Designing a nanobody against the protein component of ribonuclease P

The nanobody covers a strand surface, a neighbouring helix and nearby loops on the ribonuclease P protein component from Nitrosomonadaceae. This patch mixes arginines with hydrophobic side chains. All structures and effects on binding here are computed, so they are plausible estimates rather than measurements.

Target sequence: MRSFTIRFPKTHRLRKAEEFSSVIRFRCSASSEFLQIFAKPNNLSHSRLGVVVAGKIERLAVNRNRVKRLLREVFRARQGDLAGLDIVVRLRNRLSHSNSLNIAGEAERLMVQLQRCRG

Starting binder: EVQLLESGGGEVQPGGSLRLSCAASGFTFSDSYDSWYRQAPGKQREWVSEISPRGRISYAESVKGRFTISRDNAKNTLYLQMSSLRAEDTAVYYCAKSYVDRSGRFRDHWGQGTLVTVKP

The two are predicted to dock like this:
């Protein structure tokens, strides 16, 4: 049985500064203790995700990349619910290992709120 | 070009109140996310409160019911009204503005901080 490697495809990621700014300037967002999430409708059959982790929140690049991977996995699990949205997720408090267990639930609650961004 | 200047910090007894201000210059706001953070000695910086461009307000659990964030767009000033202060609220408090700049980049801009000391 082949191991199923889960990836967030590059076509499903926001990468350019103007893509991030376009989502944020749409001015639809939801926020919680650890996450700030912005969303904007796109004209695609899937979602696209950008993740922001500031150096003041996580100083070491290895830790920033770990958090980005975690957040991408959380959003990948819900891609079907997010189809048609470009999303920017920003971490605003440092994640401990214990808080990482709760982040998926926080993100799910925010995703429900973000459905209003469809129009 | 964007400058943030916090004020209003000082020493206070437990149970007391302080009002922090953050005056912004070089910036005209209709699309910024305005936040307060704090950093206690020996601790990492933590988020306290935020007000969105459309006025949606949120708080960290540790300050709910005791702190109130507000913004006066005409004066370009962000406020944090702190009441029922506790020793664990002792920290340097920072304001932050998050916005999209003229080049289209999402920016965080920080003030230099104001010290709040709650005496035991």

Numbering is sequential along each chain, not by an antibody scheme. Every change is in the binder and is made on the running best, initially the starting design.

Mutant 1. Q: What do p.Tyr33Phe in CDR1 and p.Glu50Asp in CDR2 do together? A: They are predicted to be deleterious. Originally, binder Tyr33 rests on target Phe38, while binder Glu50 hydrogen-bonds to target Ser31 and Gln36 and forms a salt bridge with Arg92. The mutant cannot be placed reliably; the shorter aspartate may fail to span that network.

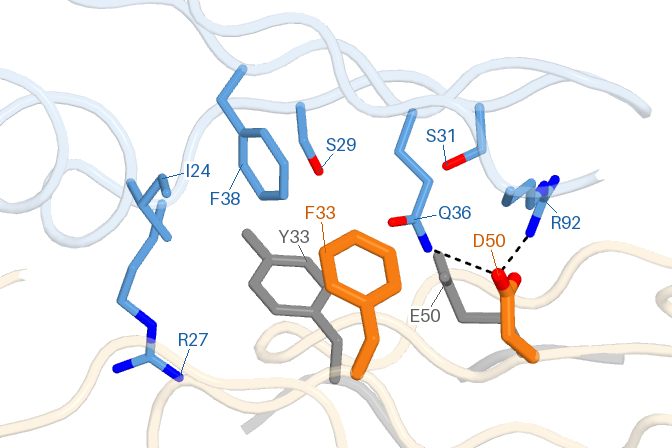
Changes p.Tyr33Phe and p.Glu50Asp, with old side chains gray, new ones orange, and target residues including Gln36, Phe38 and Arg92 blue. Each close-up shows one of several predicted models, with close polar atoms joined by dashes; only those that persist from model to model count as bonds in the text.

Mutant 2. Q: How does p.Gly104Met in CDR3 fare? A: Predicted affinity is lower. The glycine grazes target Ala17, Ser21 and Arg25, and with methionine the binding geometry is uncertain. The loop may need glycine's smallness or flexibility.

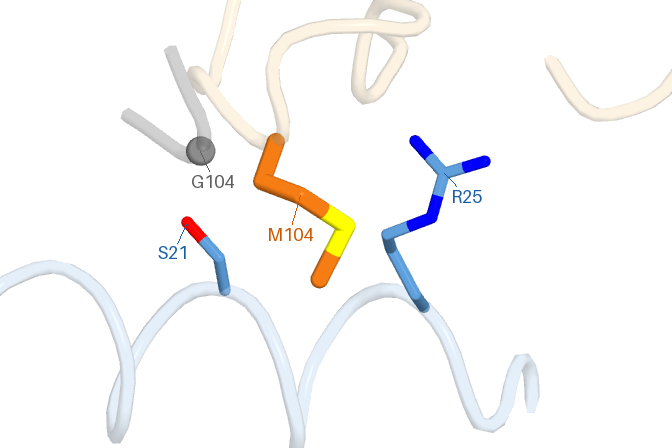
Change p.Gly104Met beside target Ser21 and Arg25.

Mutant 3. Q: What about p.Tyr33Phe with p.Gly104Asn? A: This is a predicted loss. The original residues meet target Phe38 and the helix, respectively, but the mutant has no dependable placement to show which change matters.

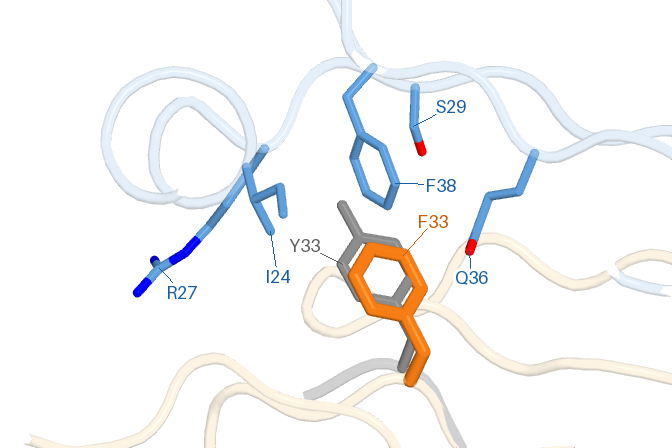
Change p.Tyr33Phe near target Gln36 and Phe38.

Mutant 4. Q: What follows from p.Gly104Phe? A: The modelled interface deteriorates. No convincing arrangement emerges, perhaps because a ring is hard to accommodate where glycine skims the target helix.

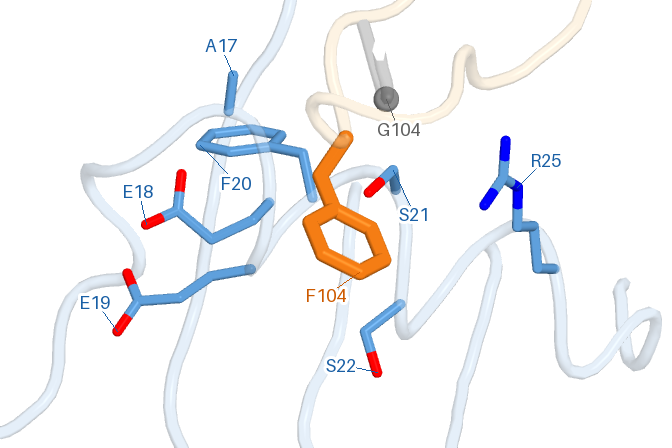
Change p.Gly104Phe, overlaid on the earlier pose, near target Ala17, Ser21 and Arg25.

Mutant 5. Q: What does p.Arg54Asp in CDR2 do? A: It is predicted to be beneficial and is carried forward. Binder Arg54 lies against target Arg27, pairing two positive charges. Aspartate makes only glancing contact there, so relief of repulsion is the likely explanation.

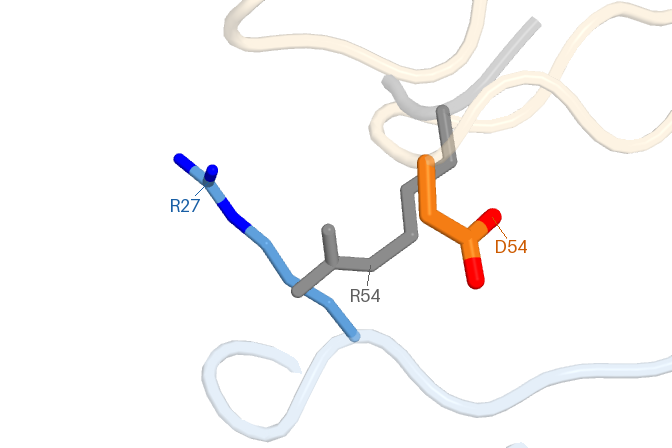
Change p.Arg54Asp beside target Arg27.

Mutant 6. Q: How do p.Ser52Thr and p.Arg56Lys in CDR2 compare with the running best? A: Predicted affinity falls. Threonine loses serine's faint contact with target Ser29. Lysine gives up arginine's packing on target Arg116 while keeping a like charge nearby. These losses apparently outweigh a new hydrogen bond from binder Ser98 to target Arg90.

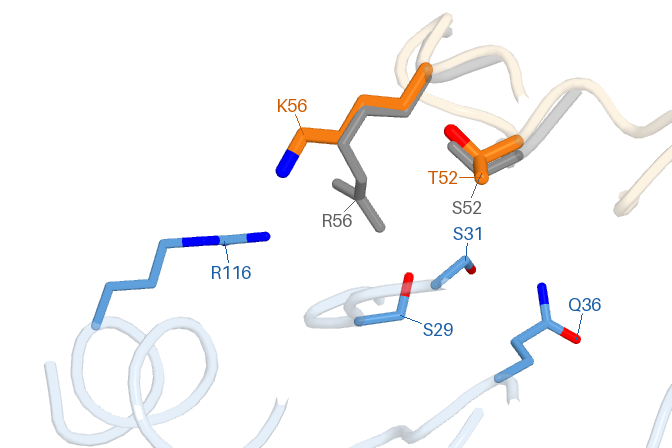
Changes p.Ser52Thr and p.Arg56Lys near target Ser29 and Arg116, with the old binder overlaid on the new pose.

Mutant 7. Q: What does p.Gly104Met do with binder Asp54 present? A: The predicted loss is large. Glycine lightly meets target Ser21 and Arg25, and methionine again leaves the binder's position unresolved.

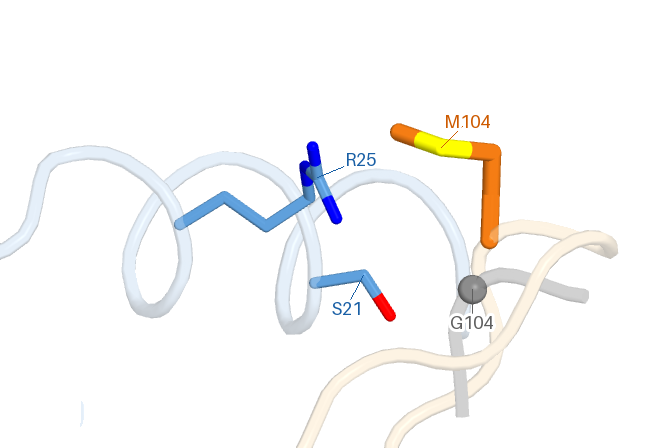
Change p.Gly104Met near target Ser21 and Arg25.

Mutant 8. Q: What happens when p.Glu50Asp accompanies p.Val100Ala in CDR3? A: The pair is predicted to be deleterious. Aspartate keeps the salt bridge to target Arg92 but loses the hydrogen bonds to Ser31 and Gln36. Alanine contacts target Ser21, whereas valine covers Ile24 and Arg25. Either shortening could be responsible.

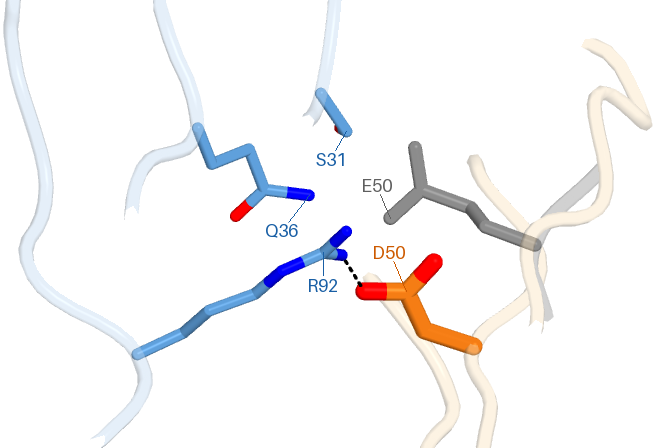
Change p.Glu50Asp with target Ser31, Gln36 and Arg92.

Mutant 9. Q: How do p.Pro53Ala in CDR2 and p.Ser98Arg in CDR3 fare? A: Predicted affinity is much lower. The proline brushes target Arg27 and the serine target Arg90. The mutant yields no trustworthy complex; repulsion between the new arginine and target Arg90 is one possible cause.

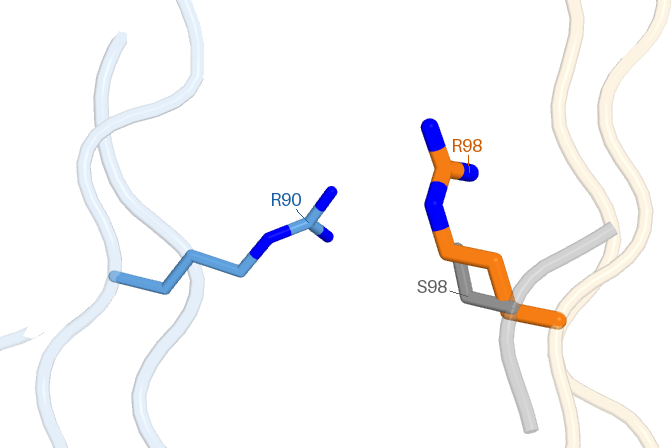
Change p.Ser98Arg, overlaid on the earlier pose, beside target Arg90.

Mutant 10. Q: What is the effect of p.Phe106Ile in CDR3? A: The modelled interface deteriorates. Phenylalanine lies against target Ile24, Phe38 and Arg90. The smaller isoleucine misses Phe38, suggesting that coverage of this patch matters.

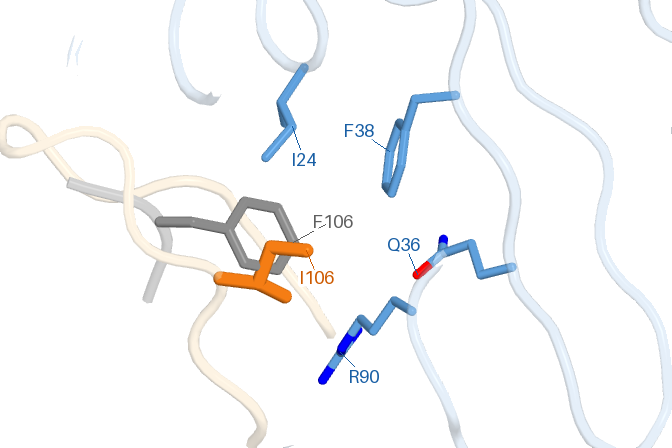
Change p.Phe106Ile among target Ile24, Phe38 and Arg90.

Mutant 11. Q: What comes of p.Ser52Lys with p.Arg56Trp? A: They are predicted to be strongly deleterious. The serine just reaches target Ser29, and the arginine lies against target Arg116. Removing that like-charge pair does not suffice, and without a reliable structure the cause remains open.

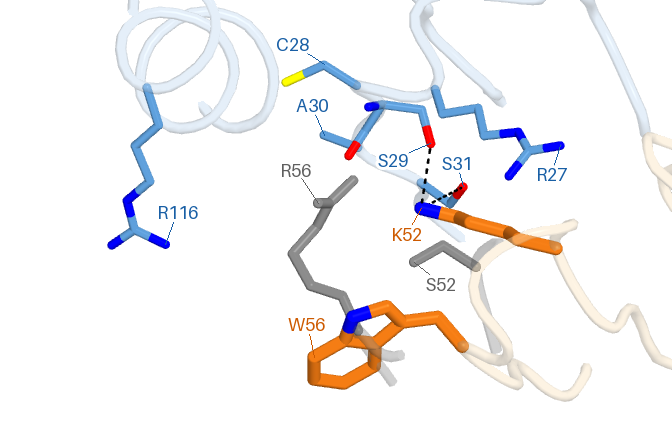
Changes p.Ser52Lys and p.Arg56Trp near target Ser29 and Arg116.

Mutant 12. Q: How does p.Val100Tyr fare? A: It brings a large predicted loss. Valine nestles against target Ile24 and Arg25, whereas the tyrosine mutant has no clear placement. The ring is probably too bulky for this spot.

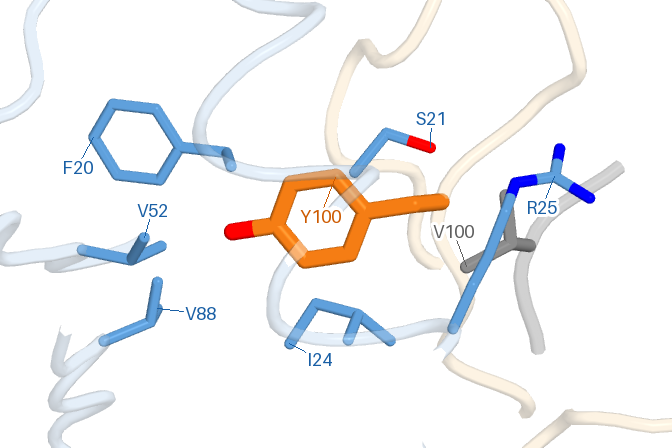
Change p.Val100Tyr beside target Ser21, Ile24 and Arg25.

Mutant 13. Q: What do p.Ser98Phe and p.Arg105Asn in CDR3 do? A: The modelled interface improves, and both are kept. Phenylalanine packs against target Arg90, which serine hardly reaches. Asparagine grazes target Ala17, replacing a positive residue with no steady partner. The binder also shifts, and its framework Tyr37 gains contact with target Ile57 and a hydrogen bond to the Arg92 backbone. Neither change can be credited alone.

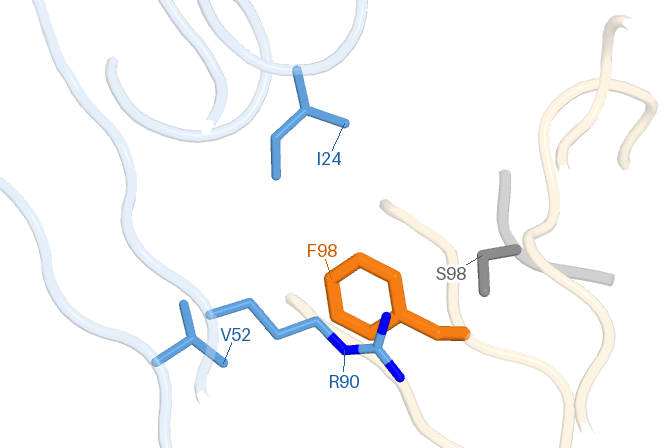
Change p.Ser98Phe with target Ile24, Val52 and Arg90.

Mutant 14. Q: What about p.Ser35Gln in CDR1 with p.Glu50Trp? A: Predicted affinity drops sharply. Binder Ser35 borders target Arg90, while binder Glu50 now bridges to target Arg90 and Arg92 and hydrogen-bonds to Gln36. The mutant's geometry is uncertain, but lost charge and added bulk are both plausible causes.

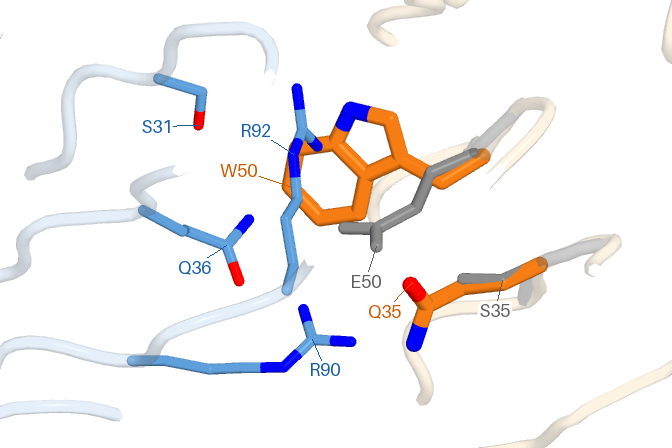
Changes p.Ser35Gln and p.Glu50Trp, overlaid on the earlier pose, near target Gln36, Arg90 and Arg92.

Mutant 15. Q: How does p.Gly104Met behave in the shifted binder? A: It is predicted to be deleterious. Glycine skims target Ala17, Glu18 and Ser21, while methionine settles against Glu18. These contacts do not explain the loss, which may reflect loop strain.

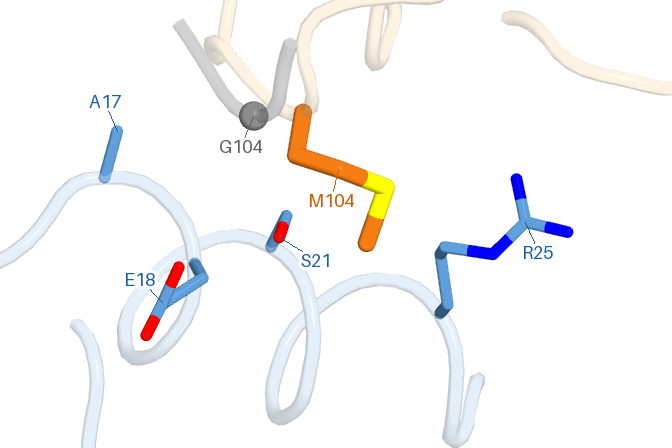
Change p.Gly104Met near target Ala17, Glu18 and Ser21.

Mutant 16. Q: What follows from p.Ser30Ile and p.Tyr33His in CDR1? A: The result is a predicted loss. Binder position 30, previously unengaged, gains a backbone hydrogen bond with target Arg27. Histidine keeps tyrosine's contact with target Phe38 and trades packing on Gln36 for a hydrogen bond. Extra hydrogen bonds do not guarantee a gain, and the cause here is unclear.

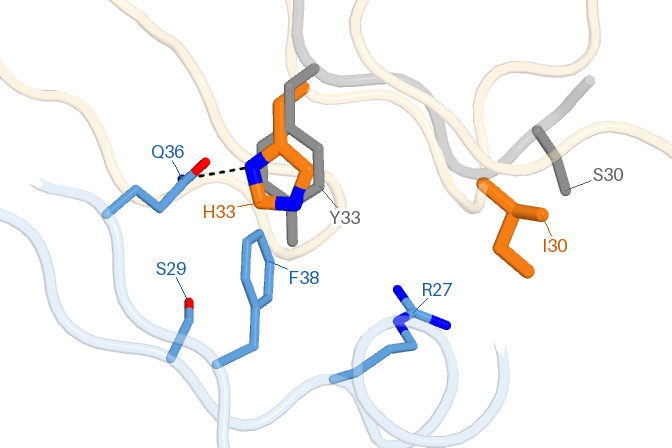
Changes p.Ser30Ile and p.Tyr33His with target Arg27, Gln36 and Phe38.

Mutant 17. Q: What does p.Phe98Leu do? A: Predicted affinity is lower. Leucine retains contact with target Arg90 and adds Phe38. Other contacts appear too, but binder Tyr37 loses its hydrogen bond to target Arg92, and binder Trp47 its packing on target Asn93. A flat ring may suit the target's Arg90 better.

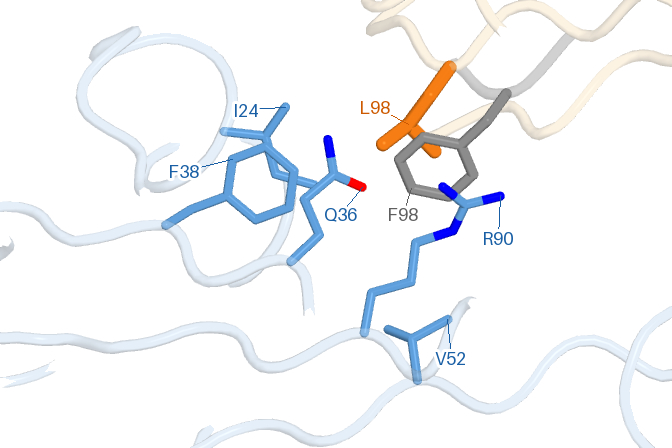
Change p.Phe98Leu near target Phe38 and Arg90.

Mutant 18. Q: How does p.Ser35His fare? A: The modelled interface deteriorates greatly. Serine grazes only target Arg90, while histidine also brushes Gln36 and Arg92. Target Arg90 switches its salt bridge from binder Glu50 to binder Asp108, suggesting that histidine crowds the polar network.

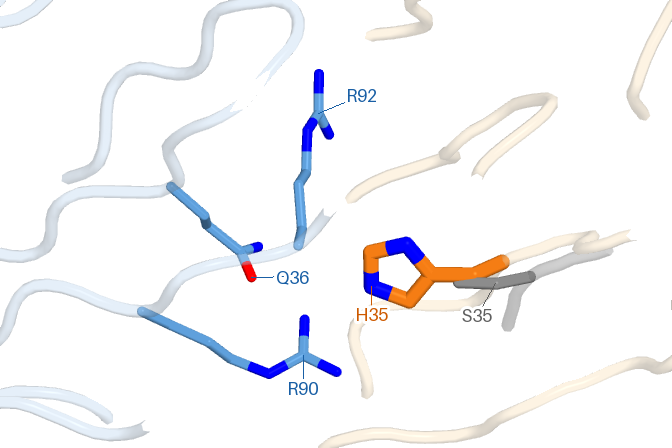
Change p.Ser35His among target Gln36, Arg90 and Arg92.

Mutant 19. Q: What happens with p.Phe98Trp and p.Phe106Leu? A: This is a predicted gain, and both are kept. Tryptophan extends the contact with target Arg90 to Ile24 and Phe38. Leucine retains target Ile24 and Val52 but loses Phe20, and binder Glu50 loses its bridge to target Arg90. The larger ring and smaller neighbour may share the hydrophobic patch well, though neither change is tested alone.

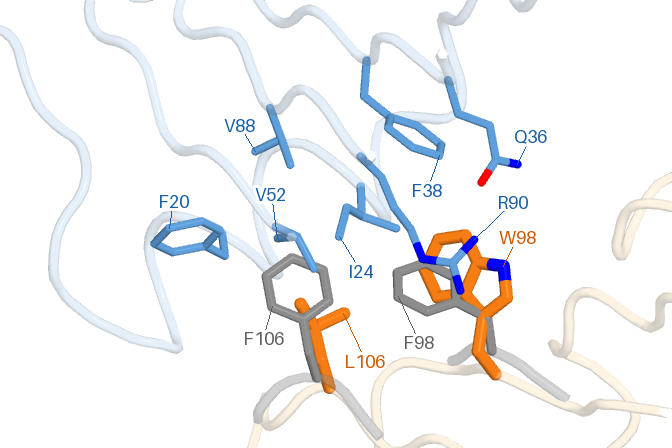
Changes p.Phe98Trp and p.Phe106Leu with target Ile24, Phe38, Val52 and Arg90.

Mutant 19 is the best design overall, with a confidently modelled interface and a large predicted gain over the start. It carries p.Arg54Asp, p.Ser98Trp, p.Arg105Asn and p.Phe106Leu.

Final binder: EVQLLESGGGEVQPGGSLRLSCAASGFTFSDSYDSWYRQAPGKQREWVSEISPDGRISYAESVKGRFTISRDNAKNTLYLQMSSLRAEDTAVYYCAKWYVDRSGNLRDHWGQGTLVTVKP

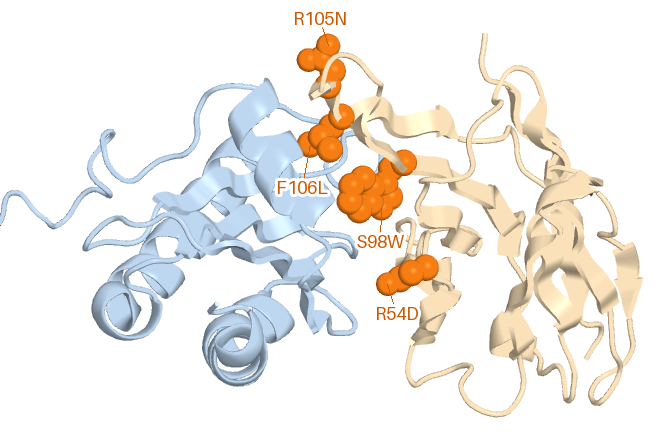
The final complex, with the target pale blue, the binder pale orange and side chains that differ from the start as orange spheres.

The predictions favor an aromatic residue at binder position 98 against target Arg90, with binder Tyr33, Val100 and a hydrophobic residue at 106 covering target Ile24, Phe38 and Val52. They favor glutamate at binder position 50, long enough to reach target Gln36 and Arg92, and acidic residues at binder positions 31 and 54 near target Arg27. The binder's framework Tyr37, Trp47 and Trp110 cover the target loops, though they are never varied.

The predictions disfavor arginine at binder position 54 and extra bulk at binder Ser35, Val100 or Gly104. Paired changes also caution, less directly, against arginine at binder position 98 and against replacing binder Tyr33, Glu50, Ser52 or Arg56.